# Nanobody edits against a Bacteroidaceae DapH/DapD/GlmU-related protein

The target is a DapH/DapD/GlmU-related protein from Bacteroidaceae, or possibly one domain of it.

Target sequence: MIWHKRSSSAYIKYLRKKGIHIGEHCIIRAPRTARIDVSRPSLVTIGNNVDMNMNFQILTHDWASLVFRTKYNDFVNSSGHVTIGNNIYFGTNVVVLKGVTIGDNCVIGACSLVTKNIPANSVAAGVPCRGDMLNR

Starting nanobody, numbered sequentially rather than by an antibody scheme: QVQLVETGGGLVQAGGSLRLSCATSGFLFGIIMQGWYRQAPGKERELVASIMASGSINYADSVKGRFTISRDNAKNTISLEMNSLKPDDTAVYYCNIVQEYRGLRNNWGQGTQVTVSS

Modelled complex:
């Protein structure tokens, strides 16, 4: 058993200790299944009231660029911030890719691959993740 | 099939109170977020208050401390108690339920008018 994944609170404490910004009232429901990249913690920001279900993943890197020799700038562009706002529900098996900003008050459906920014007040799902505005 | 019916809107003087109620019925499985939104003329619909499946409650800054959201699972109602009402609270108020069952479903009621006179 990975000790820091024994509970939601223990895992969140660990992530904060590694340098990831995580706001108040968050829950990671199945910490042992979560894969939140801690190799560059400054790339990950999570706001308040975020509910993260089973198999939640944040990827701050594009592994495909490691297969090919690329210019130094291309290698830098293969990583990006993931910024998750406030009051967000993530269903089971959601993957958030590098460079994505998710605005406040969103619902991201199960089995979604979030490849692009999600505006505030969205209900979105799918591969790739797309959605409608809650406020329309 | 989910049905949402709002009641309790009306005309009230500034400083007054109203209690909105949303009767929910039909297939109520998989509710992951529920709450109240409002839309004033010429403005986008905005979140007023929500309850996440976790039990976490969120309020818009403009209503925090004045409004209280609650859910009664036995009666299948979502309530919004509104105190210290201001003219800026004038809007159509909508009940909302987001479900995850064979896909995401975003359900709206028909709305109830709240008018706060100065």
């Amino acid at each position: 058993m990975i000790w820091h994944k024994r509970s939601s609170s223990a895992y969140i404490k660990y992530l904060r200790k590694k340098g990831i910004h995580i706001g108040e009232h968050c829950i990671i429901r199945a910490p042992r299944t979560a894969r939140i990249d801690v190799s560059r913690p400054s790339l990950v920001t999570i706001g308040n009231n975020v509910d993260m279900n089973m198999n939640f993943q944040i990827l701050t890197h594009d592994w495909a660029s490691l297969v090919f020799r690329t210019k130094y700038n291309d290698f830098v562009n293969s990583s990006g911030h993931v910024t998750i706002g406030n009051n967000i529900y993530f269903g089971t098996n959601v993957v958030v890719l590098k460079g994505v900003t998710i605005g406040d008050n969103c619902v991201i459906g199960a089995c979604s691959l979030v490849t692009k920014n999600i505006p505030a007040n969205s209900v979105a799902a799918g591969v790739p993740c797309r959605g409608d505005m809650l406020n329309r | 099939q989910v049905q949402l019916v709002e009641t309790g809107g009306g005309l009230v003087q500034a400083g007054g109170s109203l209690r909105l109620s949303c009767a929910t019925s039909g297939f109520l499985f998989g509710i992951i977020m529920q709450g109240w939104y409002r839309q004033a003329p010429g403005k986008e619909r905005e979140l007023v208050a929500s309850i996440m499946a976790s039990g976490s409650i969120n309020y818009a800054d403009s209503v925090k401390g004045r409004f209280t959201i609650s859910r009664d699972n036995a009666k299948n109602t979502i309530s919004l108690e509104m105190n210290s009402l201001k003219p800026d609270d004038t809007a159509v108020y909508y009940c909302n339920i987001v479900q995850e069952y064979r896909g995401l479903r975003n359900n709206w009621g028909q709305g109830t008018q709240v008018t706060v006179s100065s």

All structures and binding effects described here are predicted by computation, and none is measured in a laboratory.

## CDR3 position 100 and CDR2 position 54

What does Glu100Ile, in the binder's CDR3, do to the starting design?

Result: Predicted affinity is far lower. Glu100 rests against target Ala110 and hydrogen-bonds to its backbone. An isoleucine side chain cannot make that bond, which may explain why the variant has no reliably modelled pose. The starting design remains the incumbent, the best design so far and the base for the next edit.

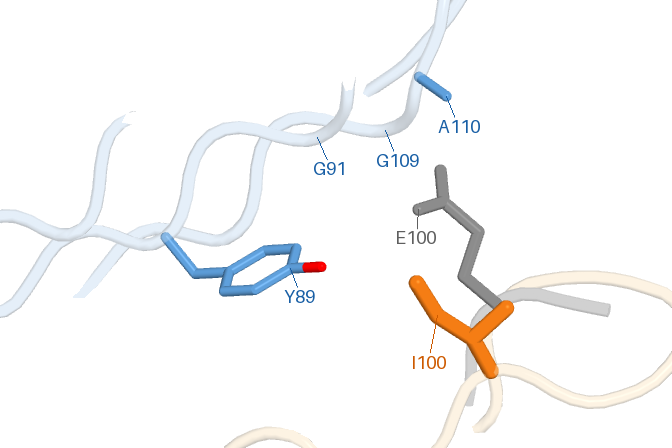
Glu100Ile, with the old side chain in gray, the new one in orange, and target Tyr89, Gly91, Gly109 and Ala110 in blue. Here and below, any dashes link polar atoms that lie close in one sampled model; the text follows the consensus of the predictions, so the two can differ.

How does a small polar residue fare at the same position, in Glu100Ser?

Result: This variant is expected to be a weaker binder. Ser100 makes no lasting contact with the target, probably because it is too short to reach Ala110. Binder Ser56 gains packing against target Asn49, but the incumbent stands.

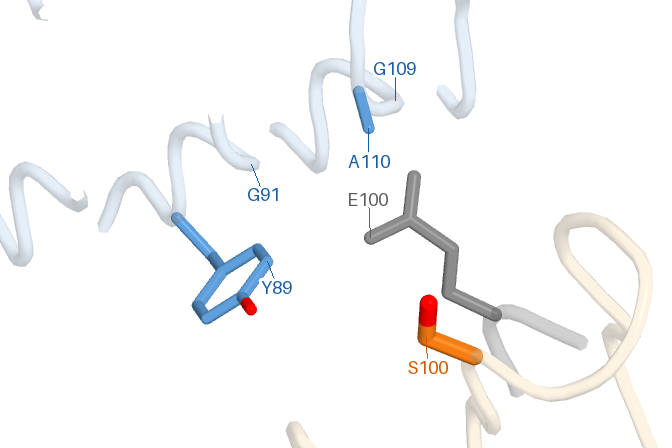
Glu100Ser, shown with target Tyr89, Gly109 and Ala110.

What follows from Ser54Lys in CDR2?

Result: The edit is predicted to boost binding, and the variant becomes the incumbent. Ser54 only grazes target Arg29 and Asp51, and Lys54 is just as lightly engaged with Ile27 and Asp51. Attraction to the acidic Asp51 may help, although contacts also shift elsewhere and leave the cause uncertain. Binder Leu47 gains contact with target Asn121, Ser56 with Asn87, and Asn58 with Asn105. Meanwhile, binder Tyr37 and Ser50 lose hydrogen bonds, and Arg45 leaves target Asn135.

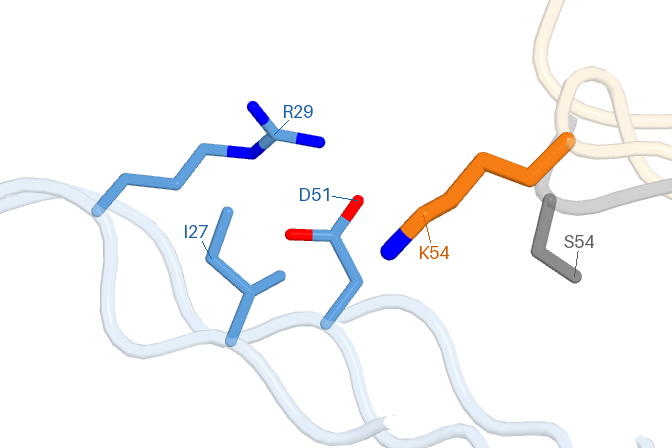
Ser54Lys near target Ile27, Arg29 and Asp51, with the old binder laid onto the new pose.

Back in CDR3, how does Glu100His compare with this incumbent?

Result: Predicted affinity is much lower, so Glu100 stays. In the incumbent, it hydrogen-bonds to target Tyr89 as well as the Ala110 backbone. Histidine keeps both bonds and adds packing against Tyr89 and Gly109. Binder Asn106 also reaches target Val123, while Ser56 loses its bond to target Asn87. These contacts do not explain so large a drop.

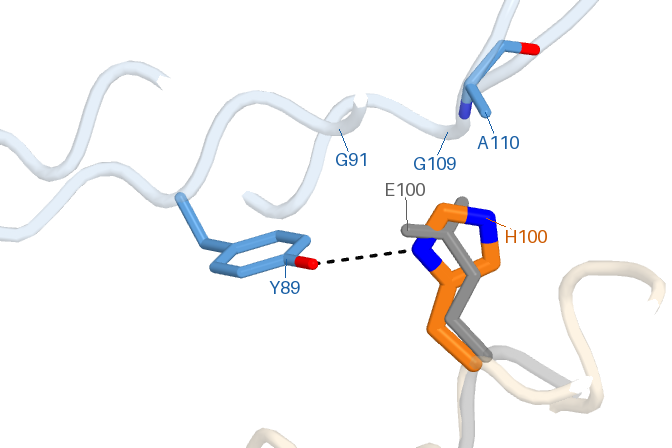
Glu100His beside target Tyr89, Gly109 and Ala110.

## CDR2 and the surface around target Asn87

What is the effect of placing an aromatic ring in CDR2 with Asn58Tyr?

Result: Predicted affinity is about the same, and the edit is not kept. Asn58 hydrogen-bonds to target Asn105, whereas tyrosine lies against Asn49, Asn86 and Asn87. The framework regains contacts with target Asn105 and Asn135, but binder Ser56 and Glu100 lose their bonds to target Asn87 and Tyr89, respectively. The gains and losses appear to cancel.

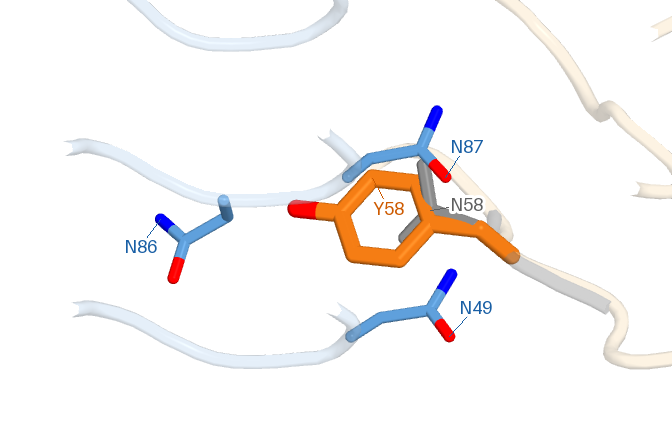
Asn58Tyr near target Asn49, Asn86 and Asn87, with the old binder laid onto the new pose.

How does Met52Phe, also in CDR2, turn out?

Result: Expected binding is essentially unchanged. Met52 touches target Asn87, and the phenyl ring extends that contact to Tyr89 and Val107. Binder Ser56 loses its hydrogen bond to Asn87, possibly offsetting the extra packing. The incumbent keeps methionine.

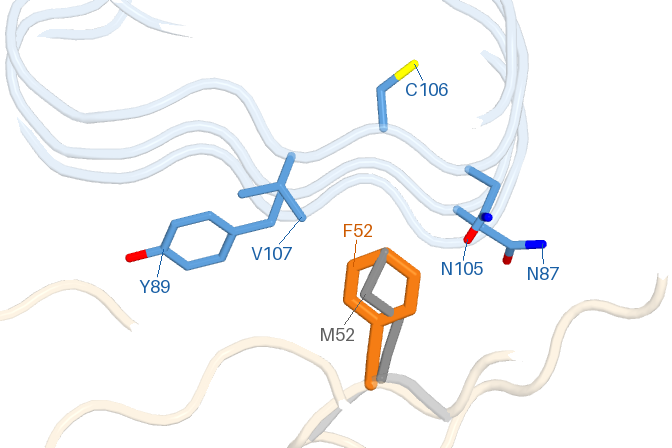
Met52Phe with target Asn87, Tyr89, Asn105 and Val107.

## CDR3 and target Val107 and Val123

What happens when Val98Leu lengthens a CDR3 side chain by one carbon?

Result: The edit is predicted to diminish binding and is dropped. Val98 sits against target Val123, and leucine reaches Val107 too. Binder Met52 and Lys54 also gain packing, but binder Met33 loses target Val107 and Leu104 loses both valines. The larger side chain seems to displace its neighbours from this hydrophobic patch.

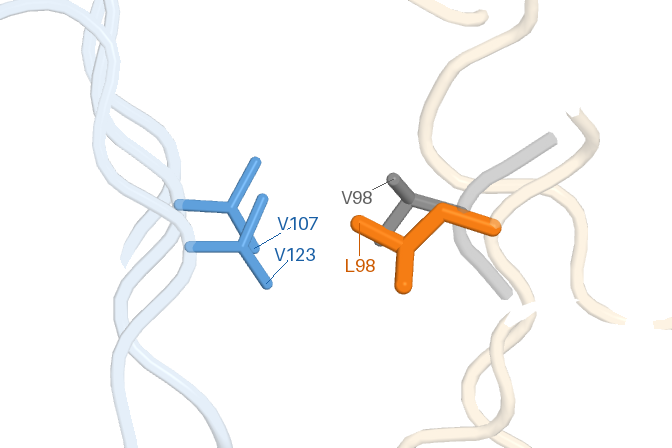
Val98Leu next to target Val107 and Val123.

Further along CDR3, what does Leu104Gln do?

Result: The variant is expected to be a far weaker binder. Leu104 covers target Val107, Gly109 and Val123, whereas with glutamine the binder cannot be placed with confidence. A polar amide is probably a poor substitute on this nonpolar surface, where it would give up water with little in return. Leucine stays.

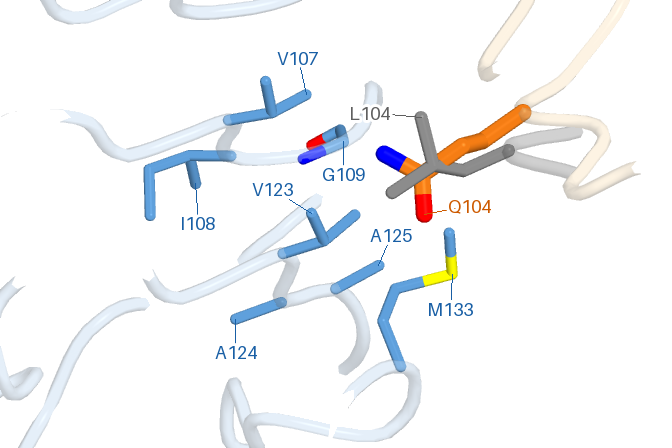
Leu104Gln with target Val107, Gly109, Val123 and their neighbours.

## Across the three binding loops

What comes of exchanging one basic residue for another in CDR2, with Lys54Arg?

Result: Predicted affinity is higher, and Arg54 is carried forward. Where lysine only brushes target Ile27 and Asp51, arginine packs against both, forms a salt bridge with Asp51 and hydrogen-bonds to the His25 backbone. Its broad guanidinium group can serve several partners at once, which apparently outweighs the nearby positive charge of target Arg29.

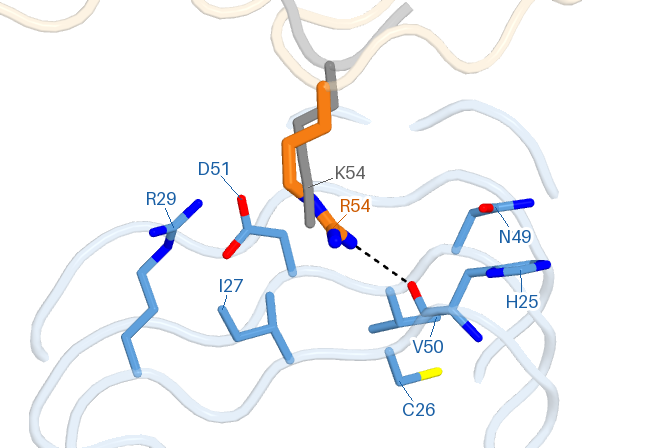
Lys54Arg among target His25, Ile27, Arg29 and Asp51.

In CDR1, how does Met33Arg fare?

Result: The variant is expected to be a stronger binder and becomes the incumbent. Arginine preserves methionine's contact with target Val107 and adds hydrogen bonds to the backbones of Asn105 and Asn121. Binder Met52 also gains packing against target Ile88. Arginine likely suits this site because its stem can lie on the valine while its tip reaches backbone carbonyls.

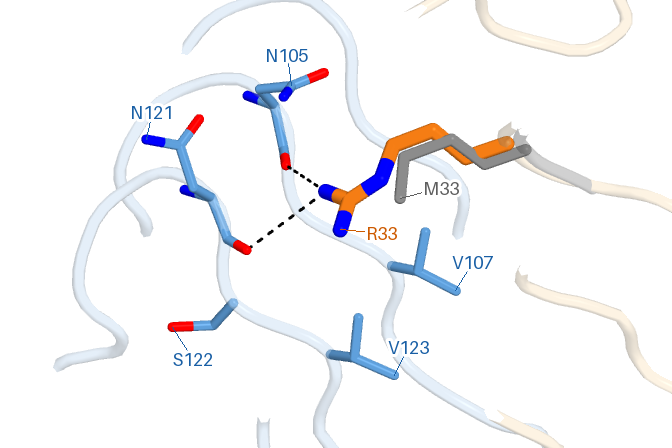
Met33Arg with target Asn105, Val107 and Asn121.

With both arginines in place, what does Glu100Met do in CDR3?

Result: It is predicted to diminish binding sharply, and the incumbent stands. Glu100 hydrogen-bonds to target Tyr89 and the Ala110 backbone while resting on Gly109 and Ala110. The methionine variant yields no dependable pose. Since methionine has similar reach, and histidine fares poorly despite keeping the bonds, the carboxylate's particular charge or geometry may be what matters.

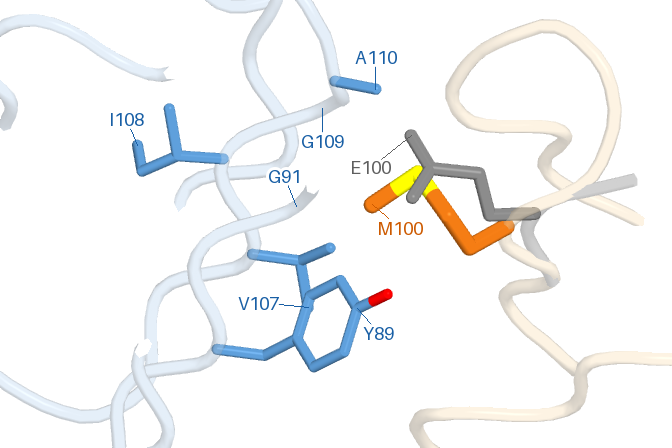
Glu100Met near target Tyr89, Gly109 and Ala110, with the variant laid onto the earlier design's pose.

## CDR1 and CDR2 around target Asn105 and Val107

How does an aromatic residue at CDR1 position 33 compare, in Arg33Tyr?

Result: Predicted affinity is lower, so Arg33 is retained. Tyrosine touches target Val107 and Leu134 and hydrogen-bonds to Asn105, but it lacks arginine's bonds to the Asn105 and Asn121 backbones, a likely source of the loss. Binder Asn58 also loses its bond to target Asn121, and binder Met52 and Val98 give up packing.

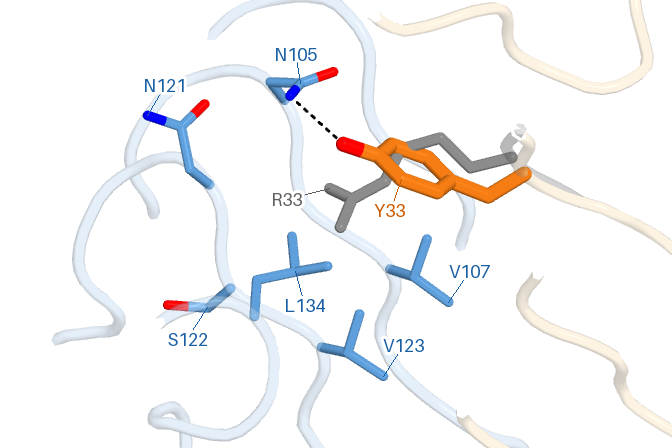
Arg33Tyr with target Asn105, Val107, Asn121 and Leu134.

What does Met52Phe do in CDR2 now that the incumbent carries Met33Arg/Ser54Arg?

Result: Predicted affinity is again about level, and Met52 stays. The ring trades methionine's contact with target Ile88 for Asn87, Tyr89, Asn105 and Val107. Binder Arg33 and Asn58 lose their hydrogen bonds to target Asn121 and gain others to Asn105 and Asn87, respectively. The ring seems to redistribute interactions without a net gain.

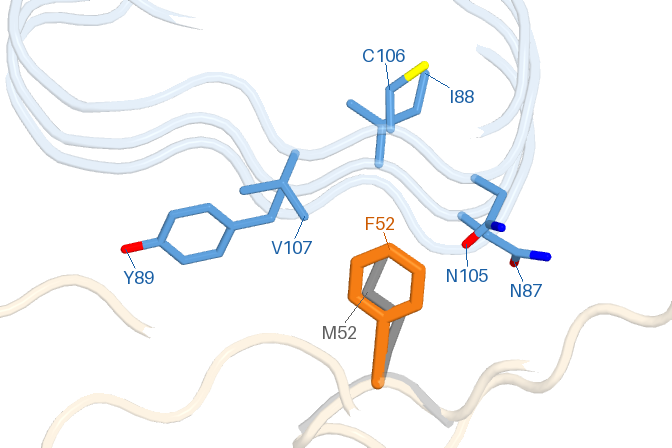
Met52Phe with target Asn87, Ile88, Tyr89, Asn105 and Val107.

What is the effect of Ser50Met, at the start of CDR2?

Result: The variant is expected to be a weaker binder and is set aside. Serine's hydrogen bond to target Asn105 gives way to packing against Asn87 and Asn105. Binder Asn58 gains a bond to Asn105, but both it and Arg33 lose theirs to target Asn121, and Met52 leaves target Ile88. The added nonpolar bulk probably disturbs this polar network.

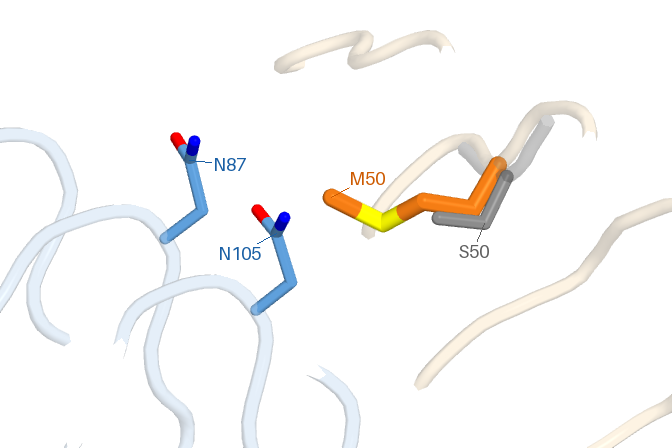
Ser50Met beside target Asn87 and Asn105.

How does CDR2 respond to Ser56Pro?

Result: The edit is predicted to diminish binding, so serine stays. Ser56 sits against target Asn49, which proline only skims, and binder Met52 loses contact with target Ile88. Proline's ring restricts the backbone and may alter how the loop lies.

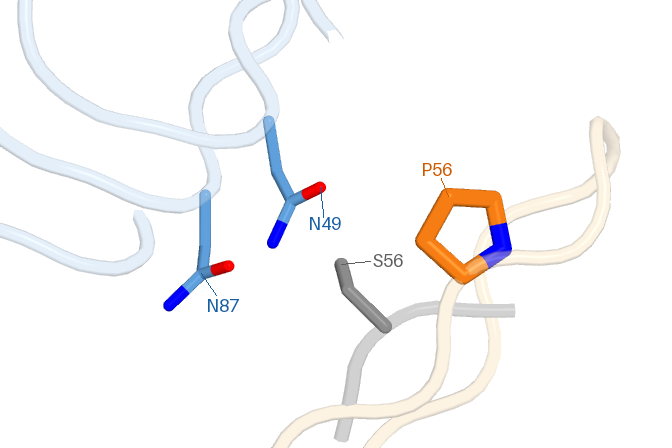
Ser56Pro near target Asn49 and Asn87.

What does Ile32Arg do in CDR1?

Result: Predicted affinity is far lower, and Ile32 is kept. Both side chains pack against target Tyr89 and Val107, and arginine adds a hydrogen bond to Tyr89. Binder Trp108 gains contact with target Arg136, while binder Arg33 loses its bond to the target's Asn121 backbone. The contacts alone hardly account for the size of the drop, but burying a charge on a hydrophobic patch beside Arg33 may be costly.

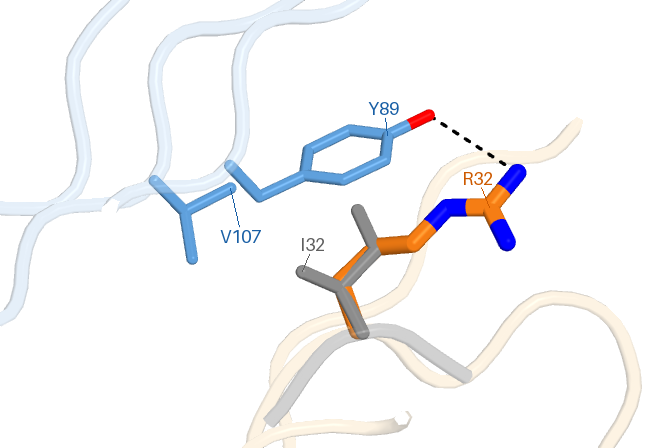
Ile32Arg against target Tyr89 and Val107.

## The whole interface

The best design overall carries Met33Arg/Ser54Arg, the latter reached by way of lysine. It is expected to be a much stronger binder than the starting nanobody, and its interface is modelled with confidence.

Final sequence: QVQLVETGGGLVQAGGSLRLSCATSGFLFGIIRQGWYRQAPGKERELVASIMARGSINYADSVKGRFTISRDNAKNTISLEMNSLKPDDTAVYYCNIVQEYRGLRNNWGQGTQVTVSS

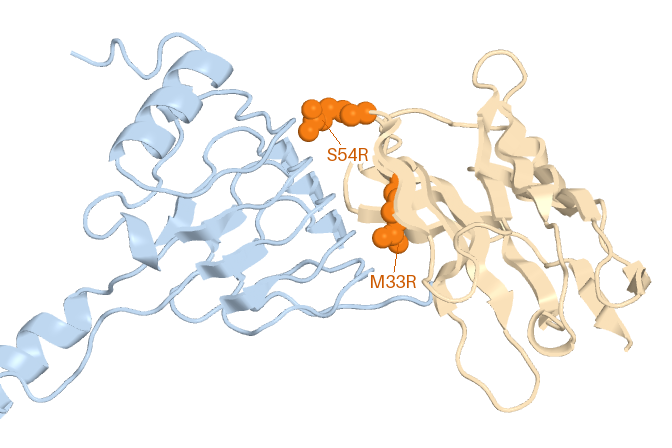
The final complex, with the target in pale blue, the binder in pale orange and the side chains that differ from the start as orange spheres.

The predictions favor a hydrophobic centre, with binder Ile32, Val98 and Leu104 covering target Tyr89, Val107 and Val123. Around it, they favor long, charged binder side chains that reach the target's backbone: Arg33 at Asn105 and Asn121, Arg54 at His25 beside the acidic Asp51, and Glu100 at Ala110, with a further bond to Tyr89. Serine suits binder positions 50 and 56, which face target asparagines. Position 52 accepts methionine or phenylalanine, and position 58 tolerates tyrosine in the one background tried.

The predictions argue against arginine at binder position 32, glutamine at 104, extra bulk at 50 or 98, proline at 56, and trading Arg33 for tyrosine. Every tested replacement of Glu100 lowers predicted affinity. Added contacts alone are a poor guide to predicted binding here, especially when they cost neighbouring residues their own.